Nanobody mutations against a bacterial YegP family protein

The starting design was a 120-residue nanobody set against the strands and adjoining loops of a bacterial YegP family protein. No experiments lie behind this account: structures and binding outcomes alike are predictions.

Target: MSAYFKLFKASNGQYFFTLHSSGNHETVLNASETYHTKQGAQNGIDSVKSNAPAASNYTKQTDASGQYRFRLQAQNNKAIGVSEAYTTAQNRDNGITWVMNNAPGATTVDHT

Starting nanobody: QVQLQESGGGLVQAGGSLRLSCAASGSILLILKMGWYRQAPGKQRELVAAITFDGRKIYANSVKGRFTISRDNAANTVYLQMNSLKPEDTAVYYCNVEIFDDSGRYQEYWGQGTQVTVSS

Computed backbone of the complex, before any changes:
């Protein structure tokens, strides 16, 4: 039931992160964008941790294929994370609750 | 501005095999996750298999041991080898890709779908 971030370097030298459940290692949240520096990506991780507890920082989406997602936003209304796809709105809402509860205490695994 | 080219579907007898492919092209910095969903008439679309940029493979329980996902990173192409096919595998199979585009922004794309029909 614990969470962890992974930190990566892309082929163009930019950085990004993902958030995982340690139970099944599935990706719960992807960074909404890449960062030019490793410190930028680390600041993005910290932003997820600080913004995750407030339900008002989440927006919900439903696409035409019937998939449900959410995005976590920073205080400047920019998305910092985008969820995996869920087949039901209930599971998407459960995913929000999980991120709210688990992201703040998550550790980071550095793959750069 | 990403396009997906799917191929490999068709009609096959139970116990047979098919190989699906999906090639992604366009404004792609990195494919984060690429794979296949399927949808039978009257059912919800479900994940079949996916592979992440770091090589982790994800399978639905119903296909484990029968289906194998693989990728060719140079071609931005994912393959699904479907062995020991059963009538319940009959569905439209959709390629799905999650990427960072050339501007570093997260995007998701879906293919048009390819029919797989498994007869008794």
């Amino acid at each position: 039931m614990s969470a962890y971030f992974k930190l990566f370097k892309a082929s163009n030298g930019q950085y990004f992160f993902t958030l995982h459940s340690s139970g099944n290692h599935e990706t719960v949240l992807n960074a909404s964008e890449t960062y030019h520096t490793k410190q930028g990506a680390q600041n993005g991780i910290d932003s997820v941790k600080s913004n995750a507890p407030a339900a008002s920082n989440y927006t919900k989406q439903t696409d035409a294929s019937g998939q449900y997602r959410f995005r976590l936003q920073a205080q400047n209304n920019k998305a910092i994370g985008v969820s995996e796809a869920y087949t039901t709105a209930q599971n998407r809402d459960n995913g929000i609750t999980w991120v709210m509860n688990n992201a703040p205490g998550a550790t980071t695994v550095d793959h750069t | 501005q990403v396009q997906l080219q799917e191929s490999g579907g068709g009609l096959v007898q139970a116990g047979g095999s098919l190989r699906l492919s999906c090639a992604a092209s366009g404004s792609i910095l990195l494919i984060l996750k690429m794979g296949w969903y399927r949808q039978a008439p009257g059912k919800q679309r479900e994940l079949v298999a996916a592979i992440t940029f770091d090589g982790r493979k994800i399978y639905a329980n119903s296909v484990k041991g029968r289906f194998t996902i693989s990728r060719d990173n140079a071609a931005n192409t994912v393959y699904l080898q479907m062995n020991s096919l059963k009538p319940e595998d009959t569905a439209v199979y959709y390629c799905n890709v999650e990427i960072f585009d050339d501007s570093g922004r997260y995007q998701e794309y879906w293919g048009q779908g390819t029919q797989v029909t498994v007869s008794s």

Numbering is sequential along each chain, not by an antibody scheme, and residues belong to the nanobody unless marked as the target's. CDR1 and CDR2 met the target around its Phe8 and Phe16, while CDR3 ran alongside target residues 30 to 34 and reached target Arg69. The starting design was the first lead.

1. Alanine in place of Gly104 came with leucine in place of Tyr106, both in CDR3. Gly104 had a backbone hydrogen bond with target Thr34. Tyr106 had one with target Ser32, packed against target Asn30, Ser32 and Val82, and hydrogen-bonded to target Arg69. Predicted binding was reduced. Both backbone bonds survived, but leucine lost the ring's contacts, a likely cost even though Leu32 now reached target Asn30.

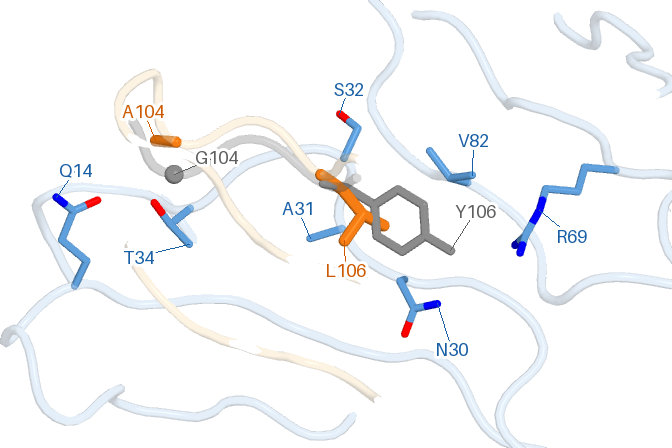
Leu106 and Ala104 near target Ser32, Thr34 and Val82, with old side chains gray, new ones orange and target residues blue. These views use one predicted model apiece and draw its polar contacts as dashes; the text follows the consensus of the predictions, so the two can differ.

2. The same two backbone-bonded sites took serine in place of Gly104 and histidine in place of Tyr106. This mutant ranked lower than the current lead. Serine added hydrogen bonds to target Gln14 and Thr34, but histidine missed target Asn30 and Arg69, perhaps because its smaller ring covered less surface.

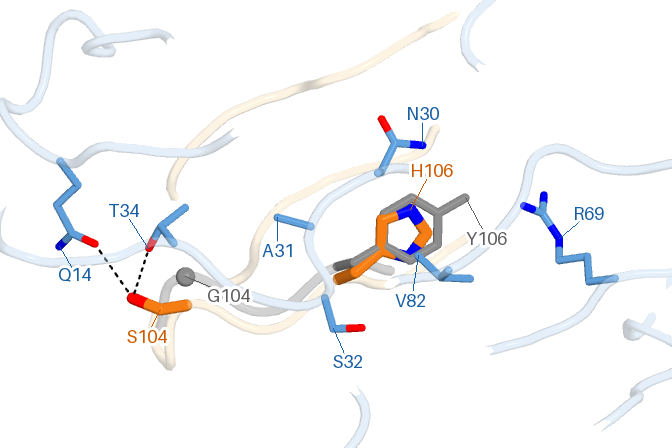
His106 and Ser104 with target Gln14, Ser32, Thr34 and Val82.

3. Glutamate went in place of both Tyr106, which lay over target Asn30, Ser32 and Val82, and Asp54, the CDR2 salt-bridge partner of target Lys6. The pair was predicted to be damaging. Glu54 kept its bridge and added packing on target Phe8. Glu106 bridged to target Arg71 but lost target Asn30 and Arg69, suggesting that a new charge pair was no substitute for the ring.

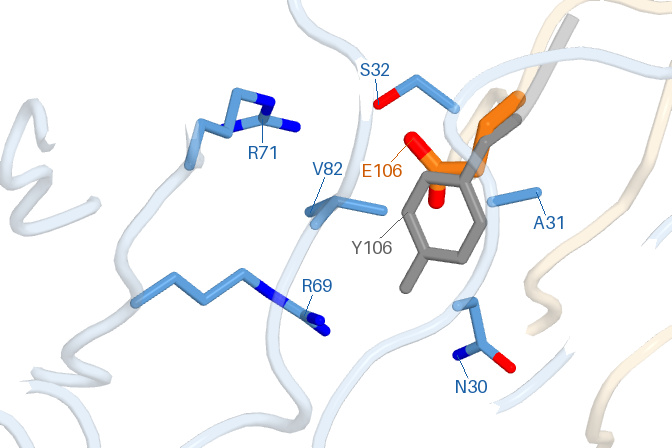
Glu106 with target Ser32, Arg71 and Val82.

4. This mutant had phenylalanine in place of Leu30, a CDR1 contact of target Phe16, and asparagine in place of Asp54, which paired with target Lys6. It ranked lower. Phe30 added target Ala10 to its contacts, whereas neutral Asn54 only grazed the lysine. The lost salt bridge was a plausible cause.

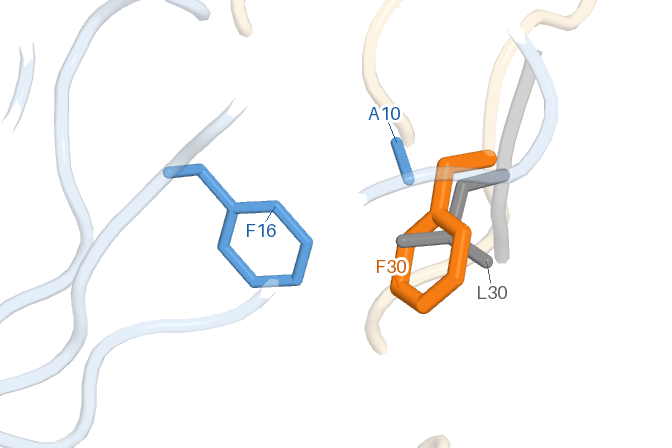
Phe30 with target Ala10 and Phe16.

5. Four mutations came together: proline in place of Leu29, aspartate in place of Glu98, tryptophan in place of Phe100 and tyrosine in place of Arg105. On the target, Leu29 had touched Asn12, Glu98 had bridged to Arg69, Phe100 had nestled among Phe16, Ala31, Glu33 and Thr34, and Arg105 had brushed Ser32 and Glu33. Predicted binding was sharply reduced, and no reliable pose emerged. Tryptophan may have been too bulky, or proline may have distorted CDR1.

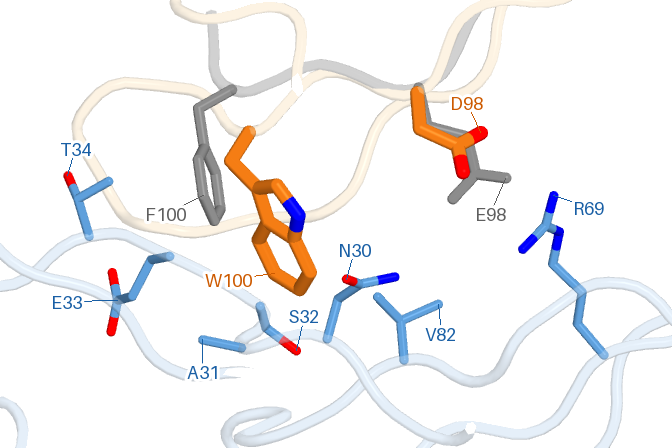
Trp100 and Asp98, laid onto the earlier design's pose, near target Ala31, Glu33 and Arg69.

6. CDR1 took isoleucine in place of Leu29 and glycine in place of Leu32, which had touched target Asn12 and Phe16 respectively. CDR3 took tyrosine in place of Gly104 and phenylalanine in place of Tyr106, beside target Thr34 and Ser32. Predicted binding was essentially unchanged, so the current lead stayed. Ile29 made a backbone hydrogen bond to target Asn12, Gly32 lost contact, and Tyr104 reached target Gln14 and His36. Phe106 preserved the ring's packing without the bond to target Arg69, hinting that the hydroxyl was dispensable, although gains and losses may have cancelled.

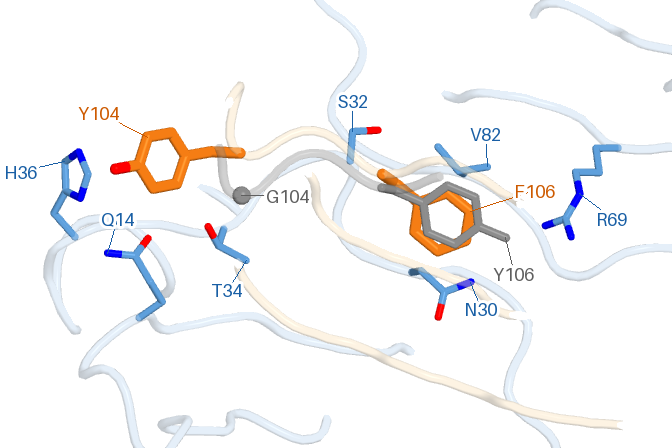
Phe106 and Tyr104 with target Gln14, Asn30, His36 and Val82.

7. Valine in place of Leu29, next to target Asn12, accompanied isoleucine in place of Tyr106, next to target Ser32. The mutant ranked far lower. Valine hardly reached target Asn12. Isoleucine lost target Asn30 and Arg69 and the backbone bond to target Ser32, so its branched shape may have disturbed the pairing of the chains.

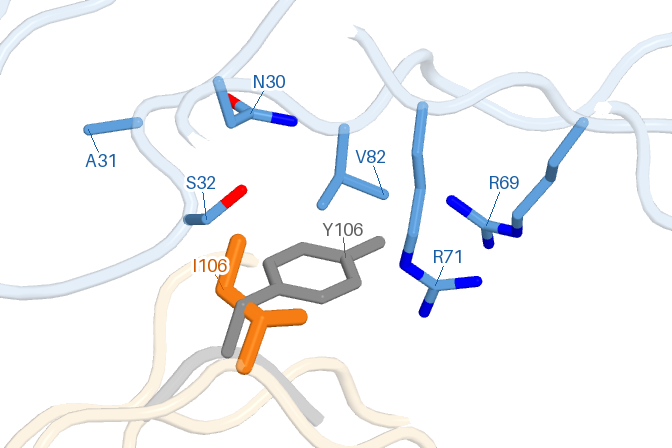
Ile106 with target Asn30, Ser32 and Val82.

8. Phenylalanine in place of Leu29 and methionine in place of Leu30 altered the CDR1 contacts with target Asn12 and Phe16. Predicted binding was reduced. Both contacts persisted and Phe29 added target Ala10, so the contacts did not explain the drop.

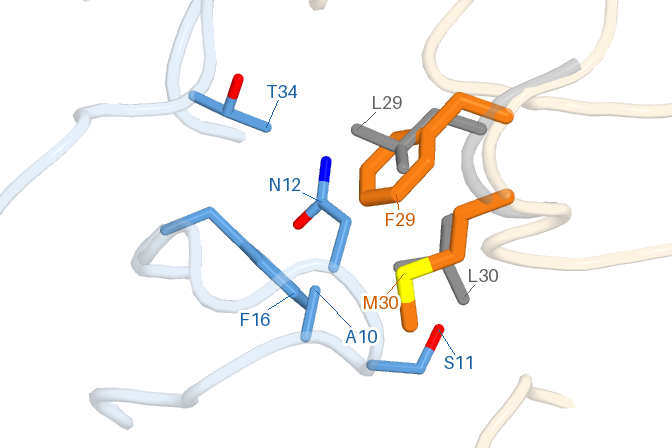
Phe29 and Met30 with target Ala10, Asn12 and Phe16.

9. Glutamate in place of Gly104 and proline in place of Tyr106 changed the residues whose backbones bonded to target Thr34 and Ser32. They were predicted to be severely damaging, and the complex could not be placed with confidence. Proline lacks both an aromatic ring and an amide hydrogen, which probably undermined the pairing.

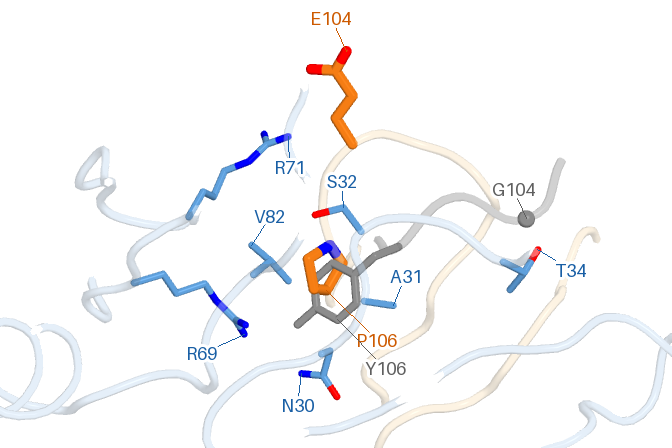
Pro106 and Glu104 with target Ser32 and Thr34.

10. CDR2 received histidine in place of Phe53, which rested on target Phe8 and Phe16, and arginine in place of Ile58, which made no consistent contact. Predicted binding was improved, and this mutant became the current lead. His53 kept both aromatic partners, while Arg58 formed salt bridges with target Glu26 and Glu84. Reaching these acids was the likelier benefit, though neither mutation was tested alone.

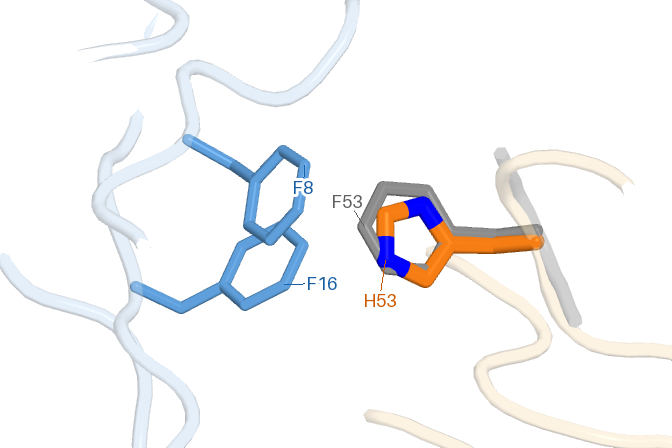
His53 with target Phe8 and Phe16.

11. Alanine went in place of Phe100, which sat among target Phe16, Ala31, Glu33 and Thr34, and leucine in place of Gly104, bonded to target Thr34. This mutant ranked far below the current lead. The pose changed: Ala100 touched only target Phe16, and Leu104 lay against target Phe16 and Glu33 without its backbone bond. Removing the ring probably cost the loop an anchor.

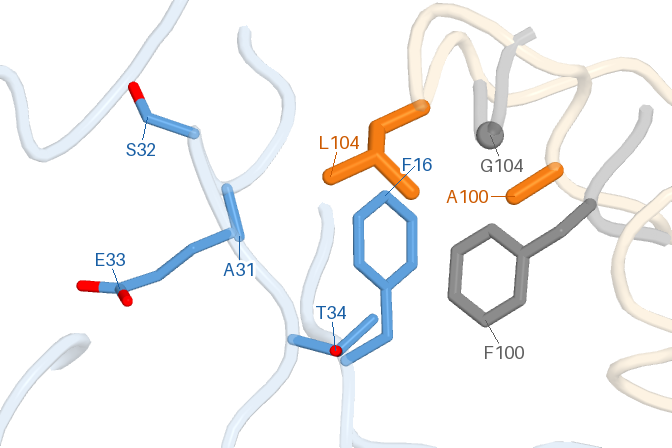
Leu104 and Ala100 near target Phe16 and Glu33, with the old binder laid onto the new pose.

12. Isoleucine in place of Leu30, on target Phe16, was combined with lysine in place of Arg58, between target Glu26 and Glu84. The mutations were predicted to be tolerated, but were not carried forward. Ile30 kept its contact and Lys58 bridged only to target Glu26, suggesting that this one charge pair sufficed.

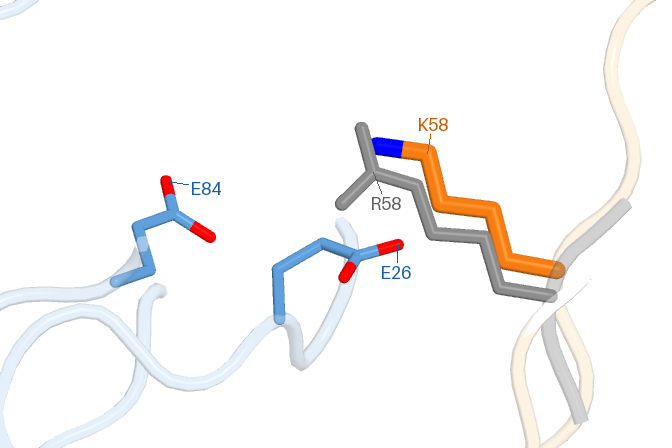
Lys58 with target Glu26 and Glu84.

13. Aspartate in place of Glu98 and phenylalanine in place of Tyr106 changed two partners of target Arg69, one salt-bridged and one hydrogen-bonded. The mutant ranked higher and became the current lead. Asp98 held the bridge, and Phe106 packed against the arginine while keeping target Asn30, Ser32 and Val82. Leu32 also reached target Asn30. The shorter acid and the ring without its hydroxyl may together have fitted more snugly.

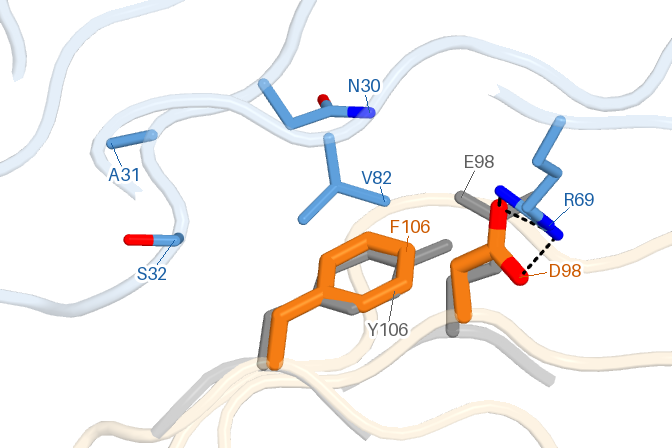
Phe106 and Asp98 with target Asn30, Arg69 and Val82.

14. This mutant carried asparagine in place of Leu29, which touched target Asn12, and tryptophan in place of Asp98, which paired with target Arg69. Predicted binding was greatly reduced, with no dependable pose. Trading the acid for a bulky neutral ring was a likely cause, though the more polar CDR1 may have contributed.

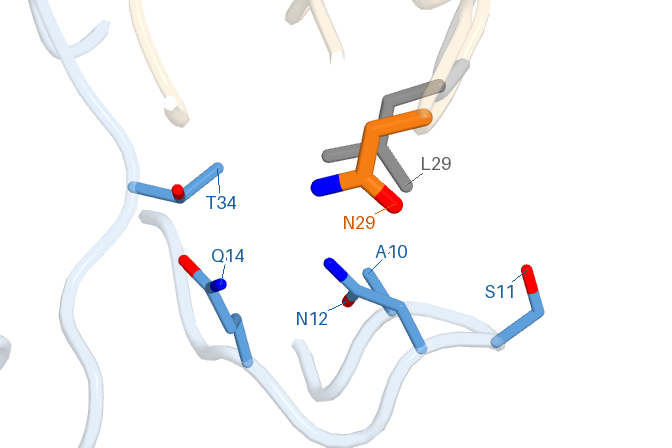
Asn29 with target Ala10, Asn12 and Gln14.

15. Glycine in place of Phe100, which rested on target Phe16, Ala31, Glu33 and Thr34, came with serine in place of Gly104, beside target Thr34. The combination was predicted to be highly damaging and left the pose uncertain. Glycine removed the ring and probably loosened the loop.

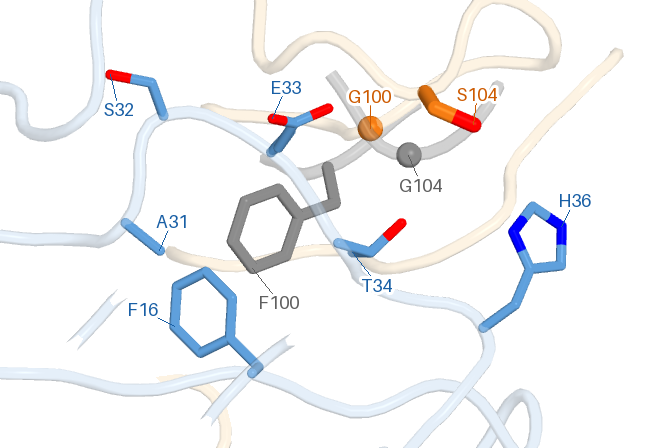
Gly100 and Ser104 with target Phe16, Glu33 and Thr34.

16. The mutations were glutamate in place of Asp54, leucine in place of Ile99, isoleucine in place of Arg105 and aspartate in place of Glu108. Asp54 had bridged to target Lys6, Ile99 had no stable contact, and Arg105 had skimmed target Ser32 and Glu33. Glu108 had bridged to target Arg69 but lay near the like-charged target Asp63. Predicted binding was improved, making this the current lead. Glu54 added packing on target Lys6 and Phe8, and Asp108 packed against target Arg69, clear of target Asp63; both kept their bridges. Leu99 and Ile105 gained no contacts. Elsewhere, Lys33 bridged to target Glu84 and Tyr37 met target Thr87, while Phe106 lost target Arg69. Better-placed acids may explain the gain, but no mutation was isolated.

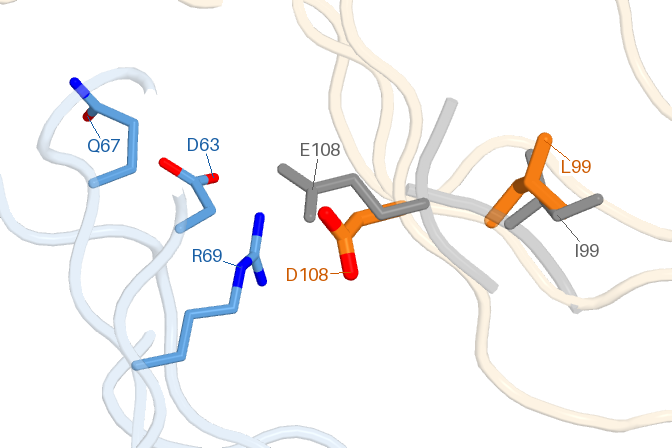
Asp108 and Leu99 with target Asp63, Gln67 and Arg69.

Mutant 16 was the best design overall, ranking far above the start with a confidently predicted interface. It carried His53, Glu54, Arg58, Asp98, Leu99, Ile105, Phe106 and Asp108.

Final nanobody: QVQLQESGGGLVQAGGSLRLSCAASGSILLILKMGWYRQAPGKQRELVAAITHEGRKRYANSVKGRFTISRDNAANTVYLQMNSLKPEDTAVYYCNVDLFDDSGIFQDYWGQGTQVTVSS

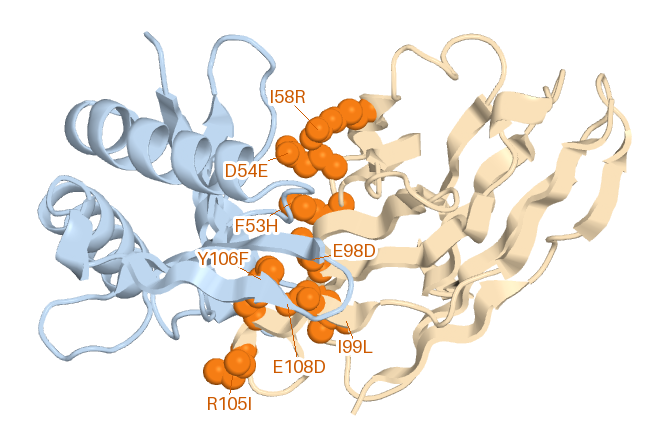
The final complex, with the target pale blue, the nanobody pale orange and side chains that differ from the start as orange spheres.

Since mutations always came in groups, single-site preferences remain inferences. The predictions favored two aromatic anchors in CDR3: phenylalanine at 100, against target Phe16 and Ala31, and phenylalanine or tyrosine at 106, over target Asn30, Ser32 and Val82. The backbone bonds from 104 and 106 to target Thr34 and Ser32 persisted in every lead, as did leucines at 29, 30 and 32 and a ring at 53.

Around that core, the predictions favored complementary charges: aspartates at 98 and 108 for target Arg69, an acid at 54 for target Lys6, and arginine or lysine at 58 for target Glu26. They argued against replacing Phe100, putting aliphatic residues, histidine, glutamate or proline at 106, and removing the charge at 54 or 98.